# Side-chain edits to a minibinder against a Pseudoalteromonas SpoVT-AbrB domain-containing protein

Target sequence: MFFKTTVWSSGKPNNITGAGFGIRIPKEIKENIFSEQWGHVLIKTNNHSFKVDITPGFWNKCNELRNPQIGLWLIENKLNHWKSGFPSEVGVEYLGSQDFKLTTI

Starting binder sequence: LRRLIRTLEIIAEIAADIEEIQEYILNRLRARRAAAAPGSAEYRRLEREIREVENILSIIQSIERDLMDEINKLGRMLHALEEAEEANQ

Computed backbone of the complex, before any changes:
């Protein structure tokens, strides 16, 4: 199953290390696909695979996967800058289990 | 409108700084827990401290999310106003 989503950033993202970046998870996807038993998910790109811990706020209101390696992937693909109000978009494919693939669109 | 956006950006920067401090503390606590014997009193104490920091992080992350959502909304509003002004030139 595939969905499009937007890039998230904190108020102070690091465009060298990737810290302060993430991707948003639509509420419907969180409720229907994600499990509260998950401590992490596995994110795959064309070249890398890495664990992303579920943040403490994820299940409260913060529907974002936040991780410096997501940030580095965004920087690599020039998705880490956008006009205010128009965040970059990415594709996400659910691979089953706790696995997701991150793609450009 | 630009002044409000800038004010919210400053607040979001502060929230991000607080989050960074809490993440540093959390990482240190988790390292200490990993070195403590499972089931020991020290291990249980560290688990409680970790939970407290995780709760603080949940709150800070929620504040950041709301701030960034509002900044994006106001940014779209400002963009629409600026386009309308250019169309009238």
């Amino acid at each position: 199953m595939f969905f499009k989503t937007t890039v998230w950033s904190s108020g102070k993202p690091n465009n060298i290390t990737g810290a302060g970046f993430g991707i948003r998870i639509p509420k419907e996807i969180k409720e229907n696909i994600f499990s509260e038993q998950w401590g992490h998910v596995l994110i795959k790109t064309n070249n890398h695979s890495f664990k992303v811990d579920i943040t403490p706020g994820f299940w409260n209101k913060c529907n974002e996967l936040r991780n410096p390696q997501i940030g580095l992937w965004l920087i690599e693909n020039k998705l880490n800058h956008w006009k205010s109000g128009f965040p970059s978009e990415v594709g996400v494919e659910y691979l089953g289990s706790q696995d997701f693939k991150l793609t450009t669109i | 409108l630009r002044r409000l956006i800038r004010t919210l950006e400053i607040i979001a920067e502060i929230a991000a700084d607080i989050e960074e401090i809490q993440e540093y503390i959390l990482n240190r606590l988790r390292a200490r827990r990993a070195a403590a014997a499972p089931g020991s009193a020290e291990y249980r104490r560290l688990e409680r401290e970790i939970r407290e920091v995780e709760n603080i992080l949940s709150i800070i992350q929620s504040i950041e999310r709301d701030l960034m959502d509002e900044i994006n909304k106001l940014g779209r509003m400002l963009h629409a106003l600026e386009e309308a002004e250019e169309a009238n030139q």

The target is a SpoVT-AbrB domain-containing protein from Pseudoalteromonas, possibly a single domain of it. The 89-residue binder meets it with two helices. Helix 1 forms salt bridges to target Lys12 and Arg66. Helix 2 supplies most of the interface, running from target Pro56, past Trp8 and Arg24, to the loop containing Gly85 and Phe86.

All structures and binding effects described here are computed estimates that would need confirming by experiment. Each design is made from, and compared with, the best design so far, called the parent.

## Design 1

Changing methionine 68 to phenylalanine probably improves binding, according to the prediction. Met68, on helix 2, rests against target Ser10, whereas Phe68 reaches target Trp8, Ser9, Trp82 and Pro87. A flat, rigid ring plausibly suits these tryptophan and proline surfaces better than a flexible chain does. Binder Asn72 also gains contact with target Pro87, while binder Asp66 loses its salt bridge to target Lys61. This design becomes the parent.

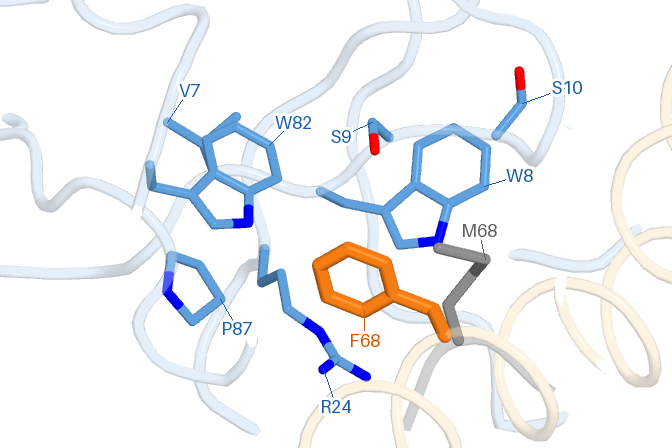
Methionine 68 to phenylalanine, with the old side chain in gray, the new one in orange and target residues, including Trp8, Trp82 and Pro87, in blue. In every panel, a dashed line is a polar contact in that particular model; the text counts only contacts that most of the models share.

## Design 2

Where glutamate 13 is changed to glutamine and alanine 16 to asparagine, predicted affinity is roughly preserved. On helix 1, Glu13 only grazes target Gly11, while Gln13 lies against target Lys12. Asn16 keeps the alanine's contact with Lys12 and trades Gly11 for a hydrogen bond to target Ser10. Such polar contacts may do little more than replace those with water. The parent is unchanged.

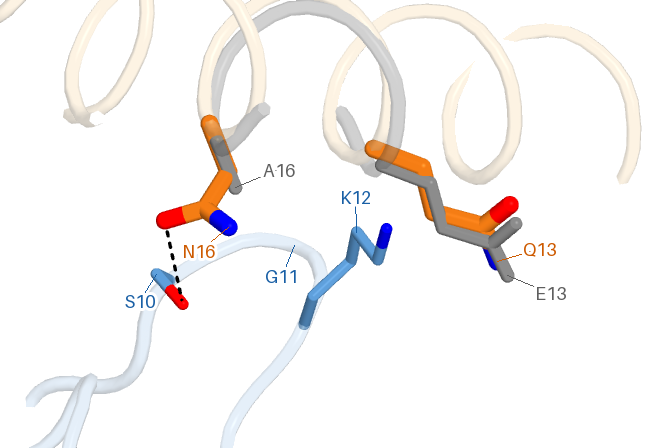
Alanine 16 to asparagine and glutamate 13 to glutamine, beside target Ser10, Gly11 and Lys12.

## Design 3

With phenylalanine 68 changed to glutamine, computed affinity is greatly diminished versus the parent. The ring's packing against target Trp8, Ser9, Trp82 and Pro87 gives way to glancing contacts. Binder Glu64 also parts from target Trp8, and binder Asn72 from target Pro87. A polar amide appears to be a poor substitute on this largely nonpolar patch, and Phe68 stays.

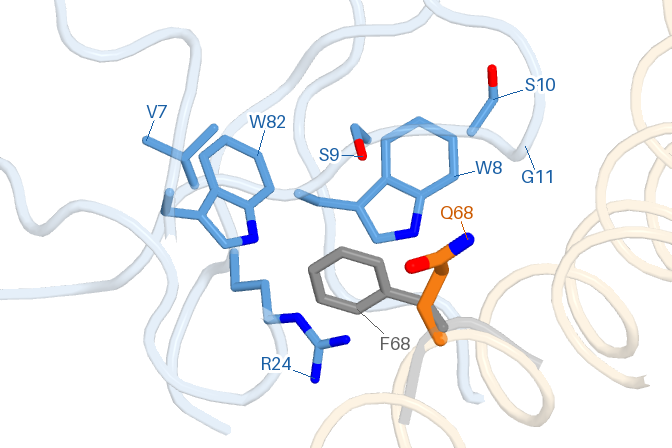
Phenylalanine 68 to glutamine, near target Trp8, Ser9, Arg24 and Trp82.

## Design 4

The arginine 76 to tyrosine variant's modelled engagement with the target fades. Arg76, late in helix 2, lies against target Gly85 and Phe86 and hydrogen bonds to the Gly85 backbone. Tyr76 keeps only the Phe86 contact, which suggests that an aromatic ring cannot make up for the arginine's hold on the loop backbone. The edit is dropped.

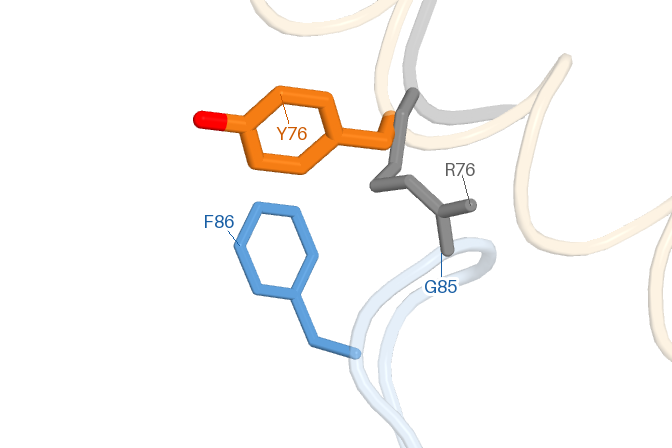
Arginine 76 to tyrosine, beside target Gly85 and Phe86.

## Design 5

Together, glutamine 61 to histidine, phenylalanine 68 to asparagine and histidine 79 to alanine are predicted to impair binding. His61 touches target Thr55 but lacks the glutamine's hydrogen bonds to target Gly57 and Arg66. Asn68 keeps target Trp8 and bonds to Arg24, but no longer reaches Ser9, Trp82 or Pro87. Ala79 retains target Phe86 and gives up the hydrogen bond to Lys83. With losses all along helix 2, no single edit can be blamed, and none is kept.

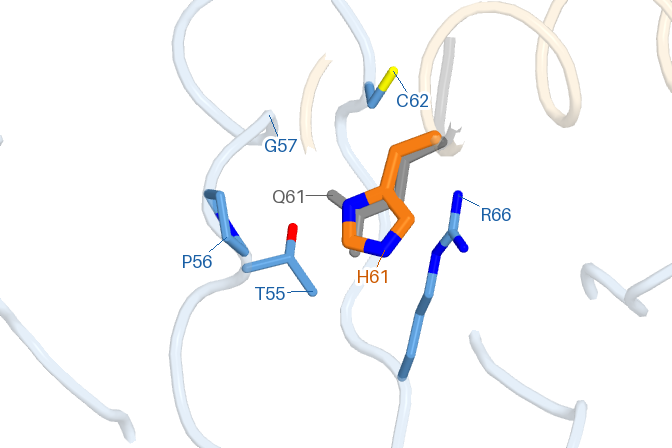
Glutamine 61 to histidine, near target Thr55, Gly57, Cys62 and Arg66.

## Design 6

Where alanine 12 is changed to isoleucine, expected affinity slips. Ala12, on helix 1, scarcely reaches target Gly11. Ile12 settles against it, and binder Asp66 regains its salt bridge to target Lys61. These added contacts do not explain the decline. The parent keeps Ala12.

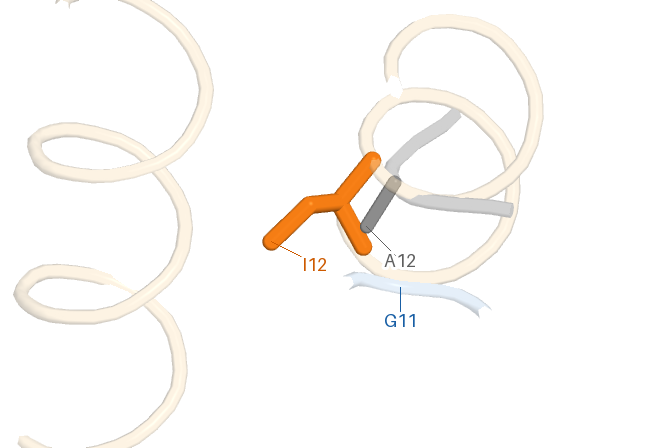
Alanine 12 to isoleucine, beside target Gly11.

## Design 7

Phenylalanine 68 to isoleucine, with asparagine 72 to methionine, leaves computed affinity below the parent's. Ile68 contacts target Ser10 in place of the tryptophan and proline patch. Met72 still lies against target Gly85 and Pro87, but lacks the asparagine's hydrogen bond to the Gly85 backbone. Nonpolar character alone seems insufficient, although the two effects cannot be separated. Neither edit is carried forward.

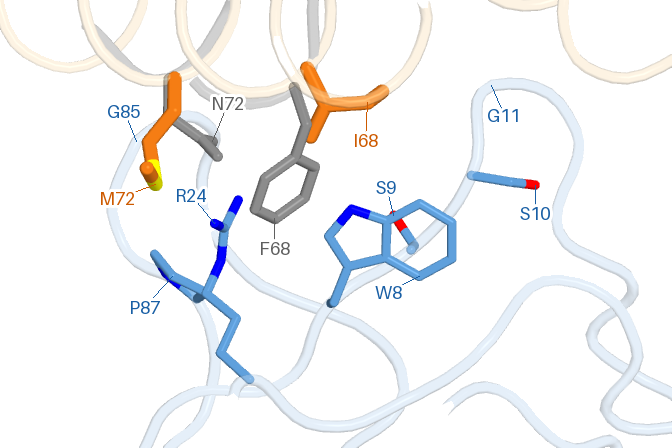
Phenylalanine 68 to isoleucine and asparagine 72 to methionine, with target Trp8, Ser10, Gly85 and Pro87.

## Design 8

In the variant combining alanine 12 to valine, aspartate 17 to glutamate and glutamine 61 to glutamate, predicted engagement weakens. Val12 meets target Gly11 more fully than alanine does. Glu17 touches target Lys12, but the salt bridge passes from binder position 17 to binder Glu20. Glu61 keeps the hydrogen bond to the target Gly57 backbone and adds one to Thr55, while its own backbone no longer bonds to target Arg66. Binder Phe68 also loses target Ser9. These mixed changes point to no single cause, and the parent stands.

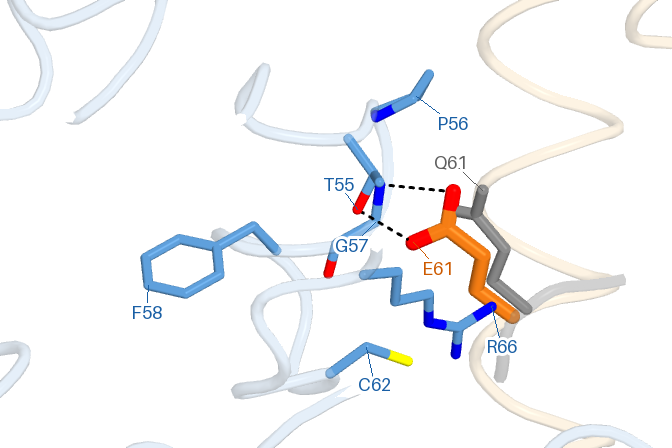
Glutamine 61 to glutamate, near target Thr55, Gly57, Cys62 and Arg66.

## Design 9

Aspartate 17 to tyrosine, glutamate 19 to proline and phenylalanine 68 to leucine are together expected to impair binding severely. Helix 1 loses its salt bridges to target Lys12 and Arg66, and proline may also distort the helix. Leu68 reaches target Trp8 and Ser10 but not Trp82 or Pro87. Farther along, binder Arg76 loses its hydrogen bond to target Gly85. Both charge pairing and packing may contribute, and all three edits are discarded.

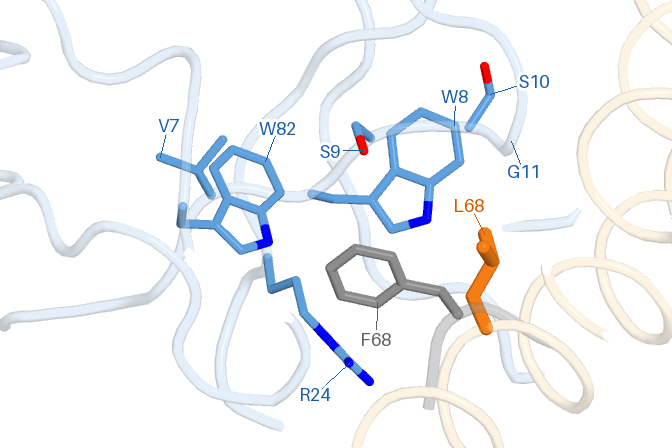
Phenylalanine 68 to leucine, near target Trp8, Ser10 and Trp82.

## Design 10

Where serine 58 is changed to leucine, phenylalanine 68 to histidine and aspartate 69 to alanine, modelled affinity falls steeply. The binder cannot be placed reliably on the target, so its new contacts are unknown. In the parent, Ser58 hydrogen bonds to target Asn60 and Asp69 pairs with target Arg24. Their replacements can do neither, and histidine offers a smaller, more polar ring than phenylalanine. Any of these changes could matter, and none is retained.

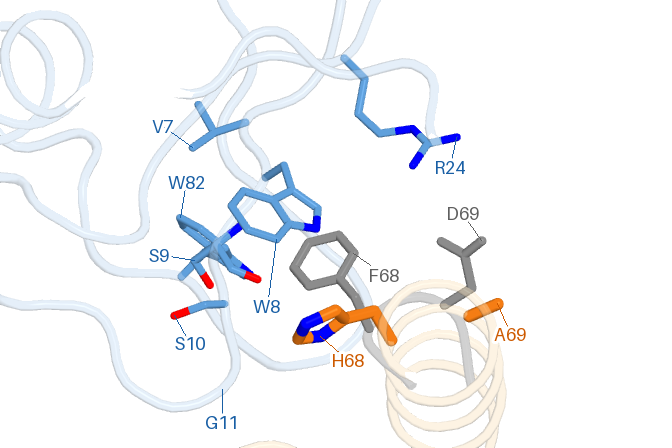
Phenylalanine 68 to histidine and aspartate 69 to alanine, with target Trp8, Arg24 and Trp82.

## Design 11

With glutamate 13 changed to isoleucine, glutamate 19 to alanine and glutamine 61 to glutamate, computed affinity is improved over the parent. Ile13, like the glutamate before it, only brushes the target loop at Gly11. Ala19 gives up the salt bridge to target Arg66, and binder Arg65 loses its packing against target Lys61. Glu61 again hydrogen bonds to target Thr55 and Gly57 and lies against Arg66.

An acid plausibly suits a position beside that arginine. However, Glu61 makes the same contacts in design 8, which fares worse than its parent, so the accompanying edits appear to matter. All three edits pass into the new parent.

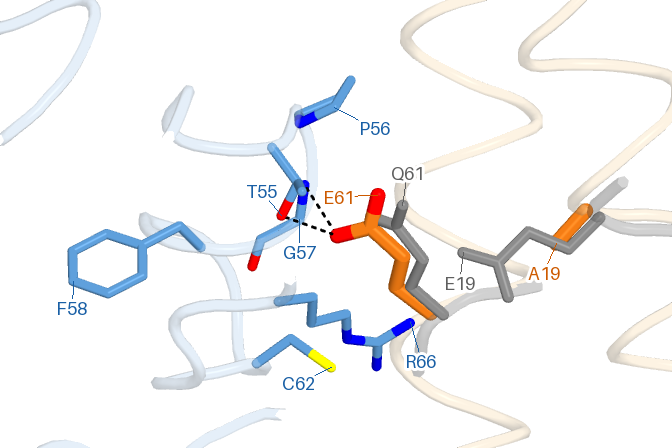
Glutamine 61 to glutamate and glutamate 19 to alanine, with target Thr55, Gly57 and Arg66.

## Design 12

In the variant carrying aspartate 17 to asparagine, glutamate 20 to tyrosine and phenylalanine 68 to leucine, predicted engagement fades sharply. Asn17 reduces the salt bridge with target Lys12 to a hydrogen bond. Glu20 hardly meets that lysine, and Tyr20 finds no lasting partner. Of the phenylalanine's target contacts, Leu68 keeps only Trp8. The changes at 17 and 68 are the likelier causes, and the parent is unchanged.

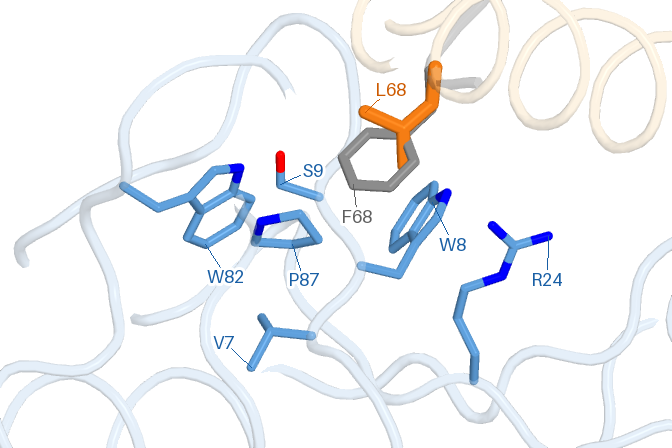
Phenylalanine 68 to leucine, beside target Trp8, Trp82 and Pro87.

## Design 13

Changing serine 58 to tyrosine probably impairs binding, as modelled. Ser58, on helix 2, hydrogen bonds to target Asn60, whereas Tyr58 leans on target Gly57 and Asn60 without that bond. Binder Glu54 and Leu57 both leave target Pro56, and binder Glu61 loses its bond to target Thr55. The bulky ring may push this stretch of helix away from the target loop. Ser58 stays.

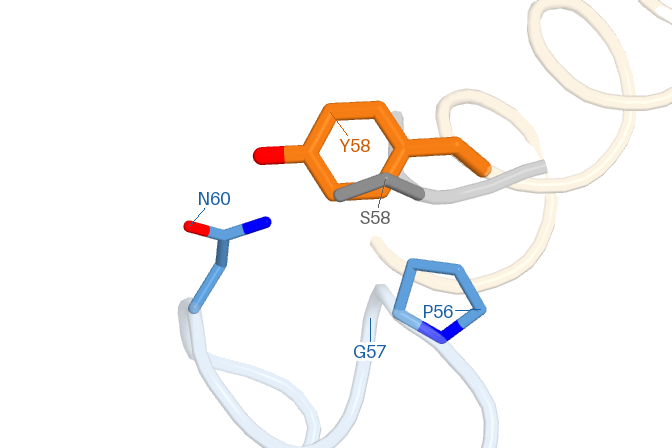
Serine 58 to tyrosine, beside target Pro56, Gly57 and Asn60.

## Design 14

Where phenylalanine 68 to leucine is the only edit, predicted affinity drops steeply. Leu68 holds target Trp8 but loses Ser9, Trp82 and Pro87. Binder Glu64 and Asn72 lose their packing against target Trp8 and Pro87, respectively. Leucine is hydrophobic but apparently lacks the reach and flat face to span the patch, so this edit could account for much of the decline in designs 9 and 12. Phe68 is retained.

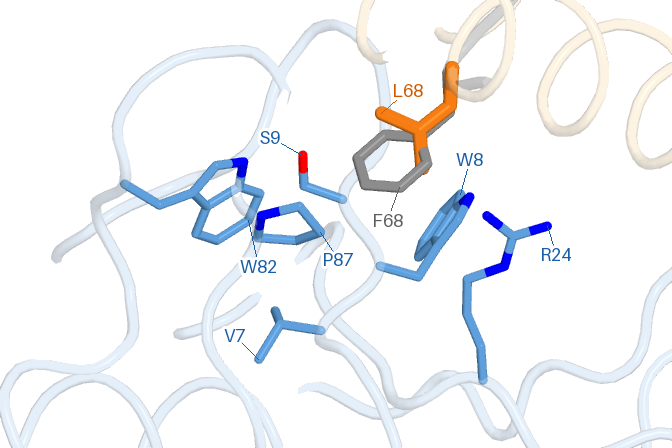
Phenylalanine 68 to leucine, with target Trp8, Ser9, Trp82 and Pro87.

## Design 15

Alanine 16 to valine, glutamate 20 to glutamine and glutamate 54 to glutamine leave computed affinity far below the parent's. Val16 presses on target Gly11 and Lys12, which alanine only skims, and Gln20 loses the glutamate's faint contact with Lys12. On helix 2, Gln54 and the unedited Leu57 both come away from target Pro56. That loss may contribute, as may removing acids from a binder that faces a basic site, but no edit is tested alone. None is kept.

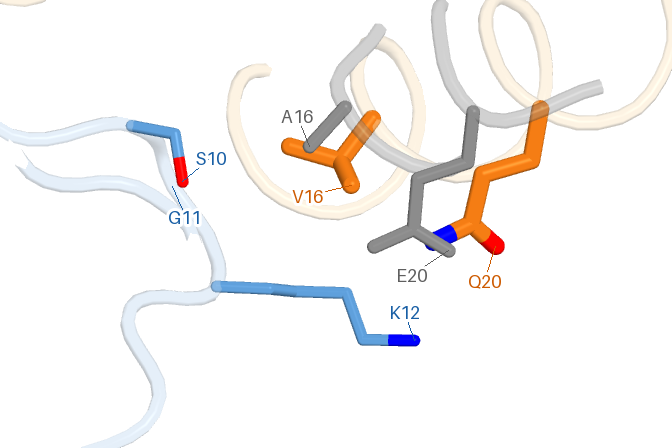
Alanine 16 to valine and glutamate 20 to glutamine, near target Ser10, Gly11 and Lys12.

## Design 16

In the variant combining alanine 19 to aspartate and arginine 65 to histidine, modelled engagement intensifies. Ala19 has no stable partner, whereas Asp19 restores a salt bridge from helix 1 to target Arg66. Binder Arg65 holds its positive charge close to target Arg24. His65 instead hydrogen bonds to target Arg24 and target Glu64 and rests against Lys61 and Cys62, though without the arginine's bond to the Lys61 backbone. Binder Glu64 loses contact with target Trp8. Restored charge pairing and reduced repulsion are both plausible contributors, and both edits are carried forward.

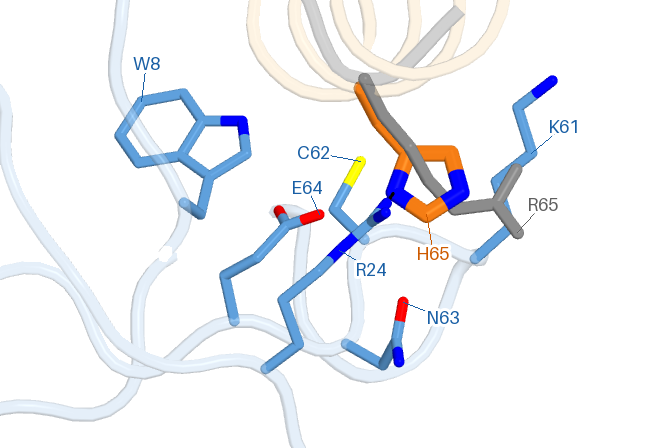
Arginine 65 to histidine, near target Arg24, Lys61, Cys62 and Glu64.

## The final design

Design 16 is the best overall, with a confidently modelled interface and far better predicted binding than the start. It differs from the starting binder at Ile13, Asp19, Glu61, His65 and Phe68.

Final binder sequence: LRRLIRTLEIIAIIAADIDEIQEYILNRLRARRAAAAPGSAEYRRLEREIREVENILSIIESIEHDLFDEINKLGRMLHALEEAEEANQ

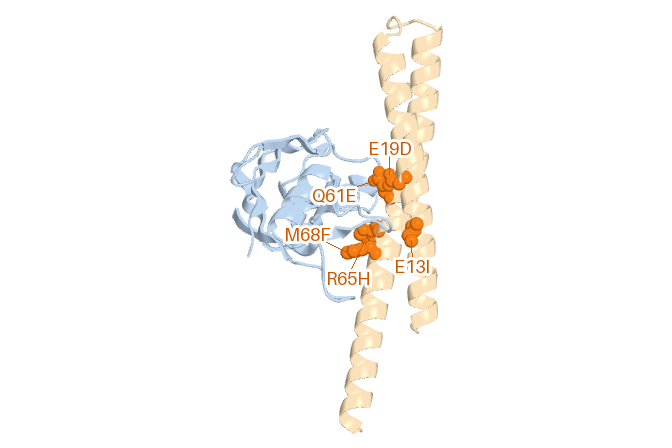
The whole final complex, with the target in pale blue, the binder in pale orange and the side chains that differ from the start as orange spheres.

## What this target wants from a binder

The predictions most clearly favor phenylalanine at binder position 68, spanning target Trp8, Trp82 and Pro87. Leucine or glutamine alone causes a large predicted loss, and designs carrying isoleucine, asparagine or histidine there among other edits also fare worse.

Around this ring, they favor acids facing the target's basic residues. In the final model, binder Asp17 pairs with target Lys12, Asp19 and Glu64 with target Arg66, Asp66 with target Lys61, and Asp69 with target Arg24. Binder His65, in place of an arginine beside target Arg24, is supported only in combination. The same holds for Asp19 and Glu61, and the latter appears in both a gain and a loss.

Toward the ends of the helix 2 interface, the predictions favor hydrogen bonding to the target: a small serine at 58 for target Asn60, and Asn72 and Arg76 for the target Gly85 backbone. Binder Glu54 and Leu57 cover target Pro56, and binder His79 lies against target Lys83 and Phe86. The predictions argue against tyrosine at 58 or 76 and isoleucine at 12, and above all against giving up the phenyl ring at 68.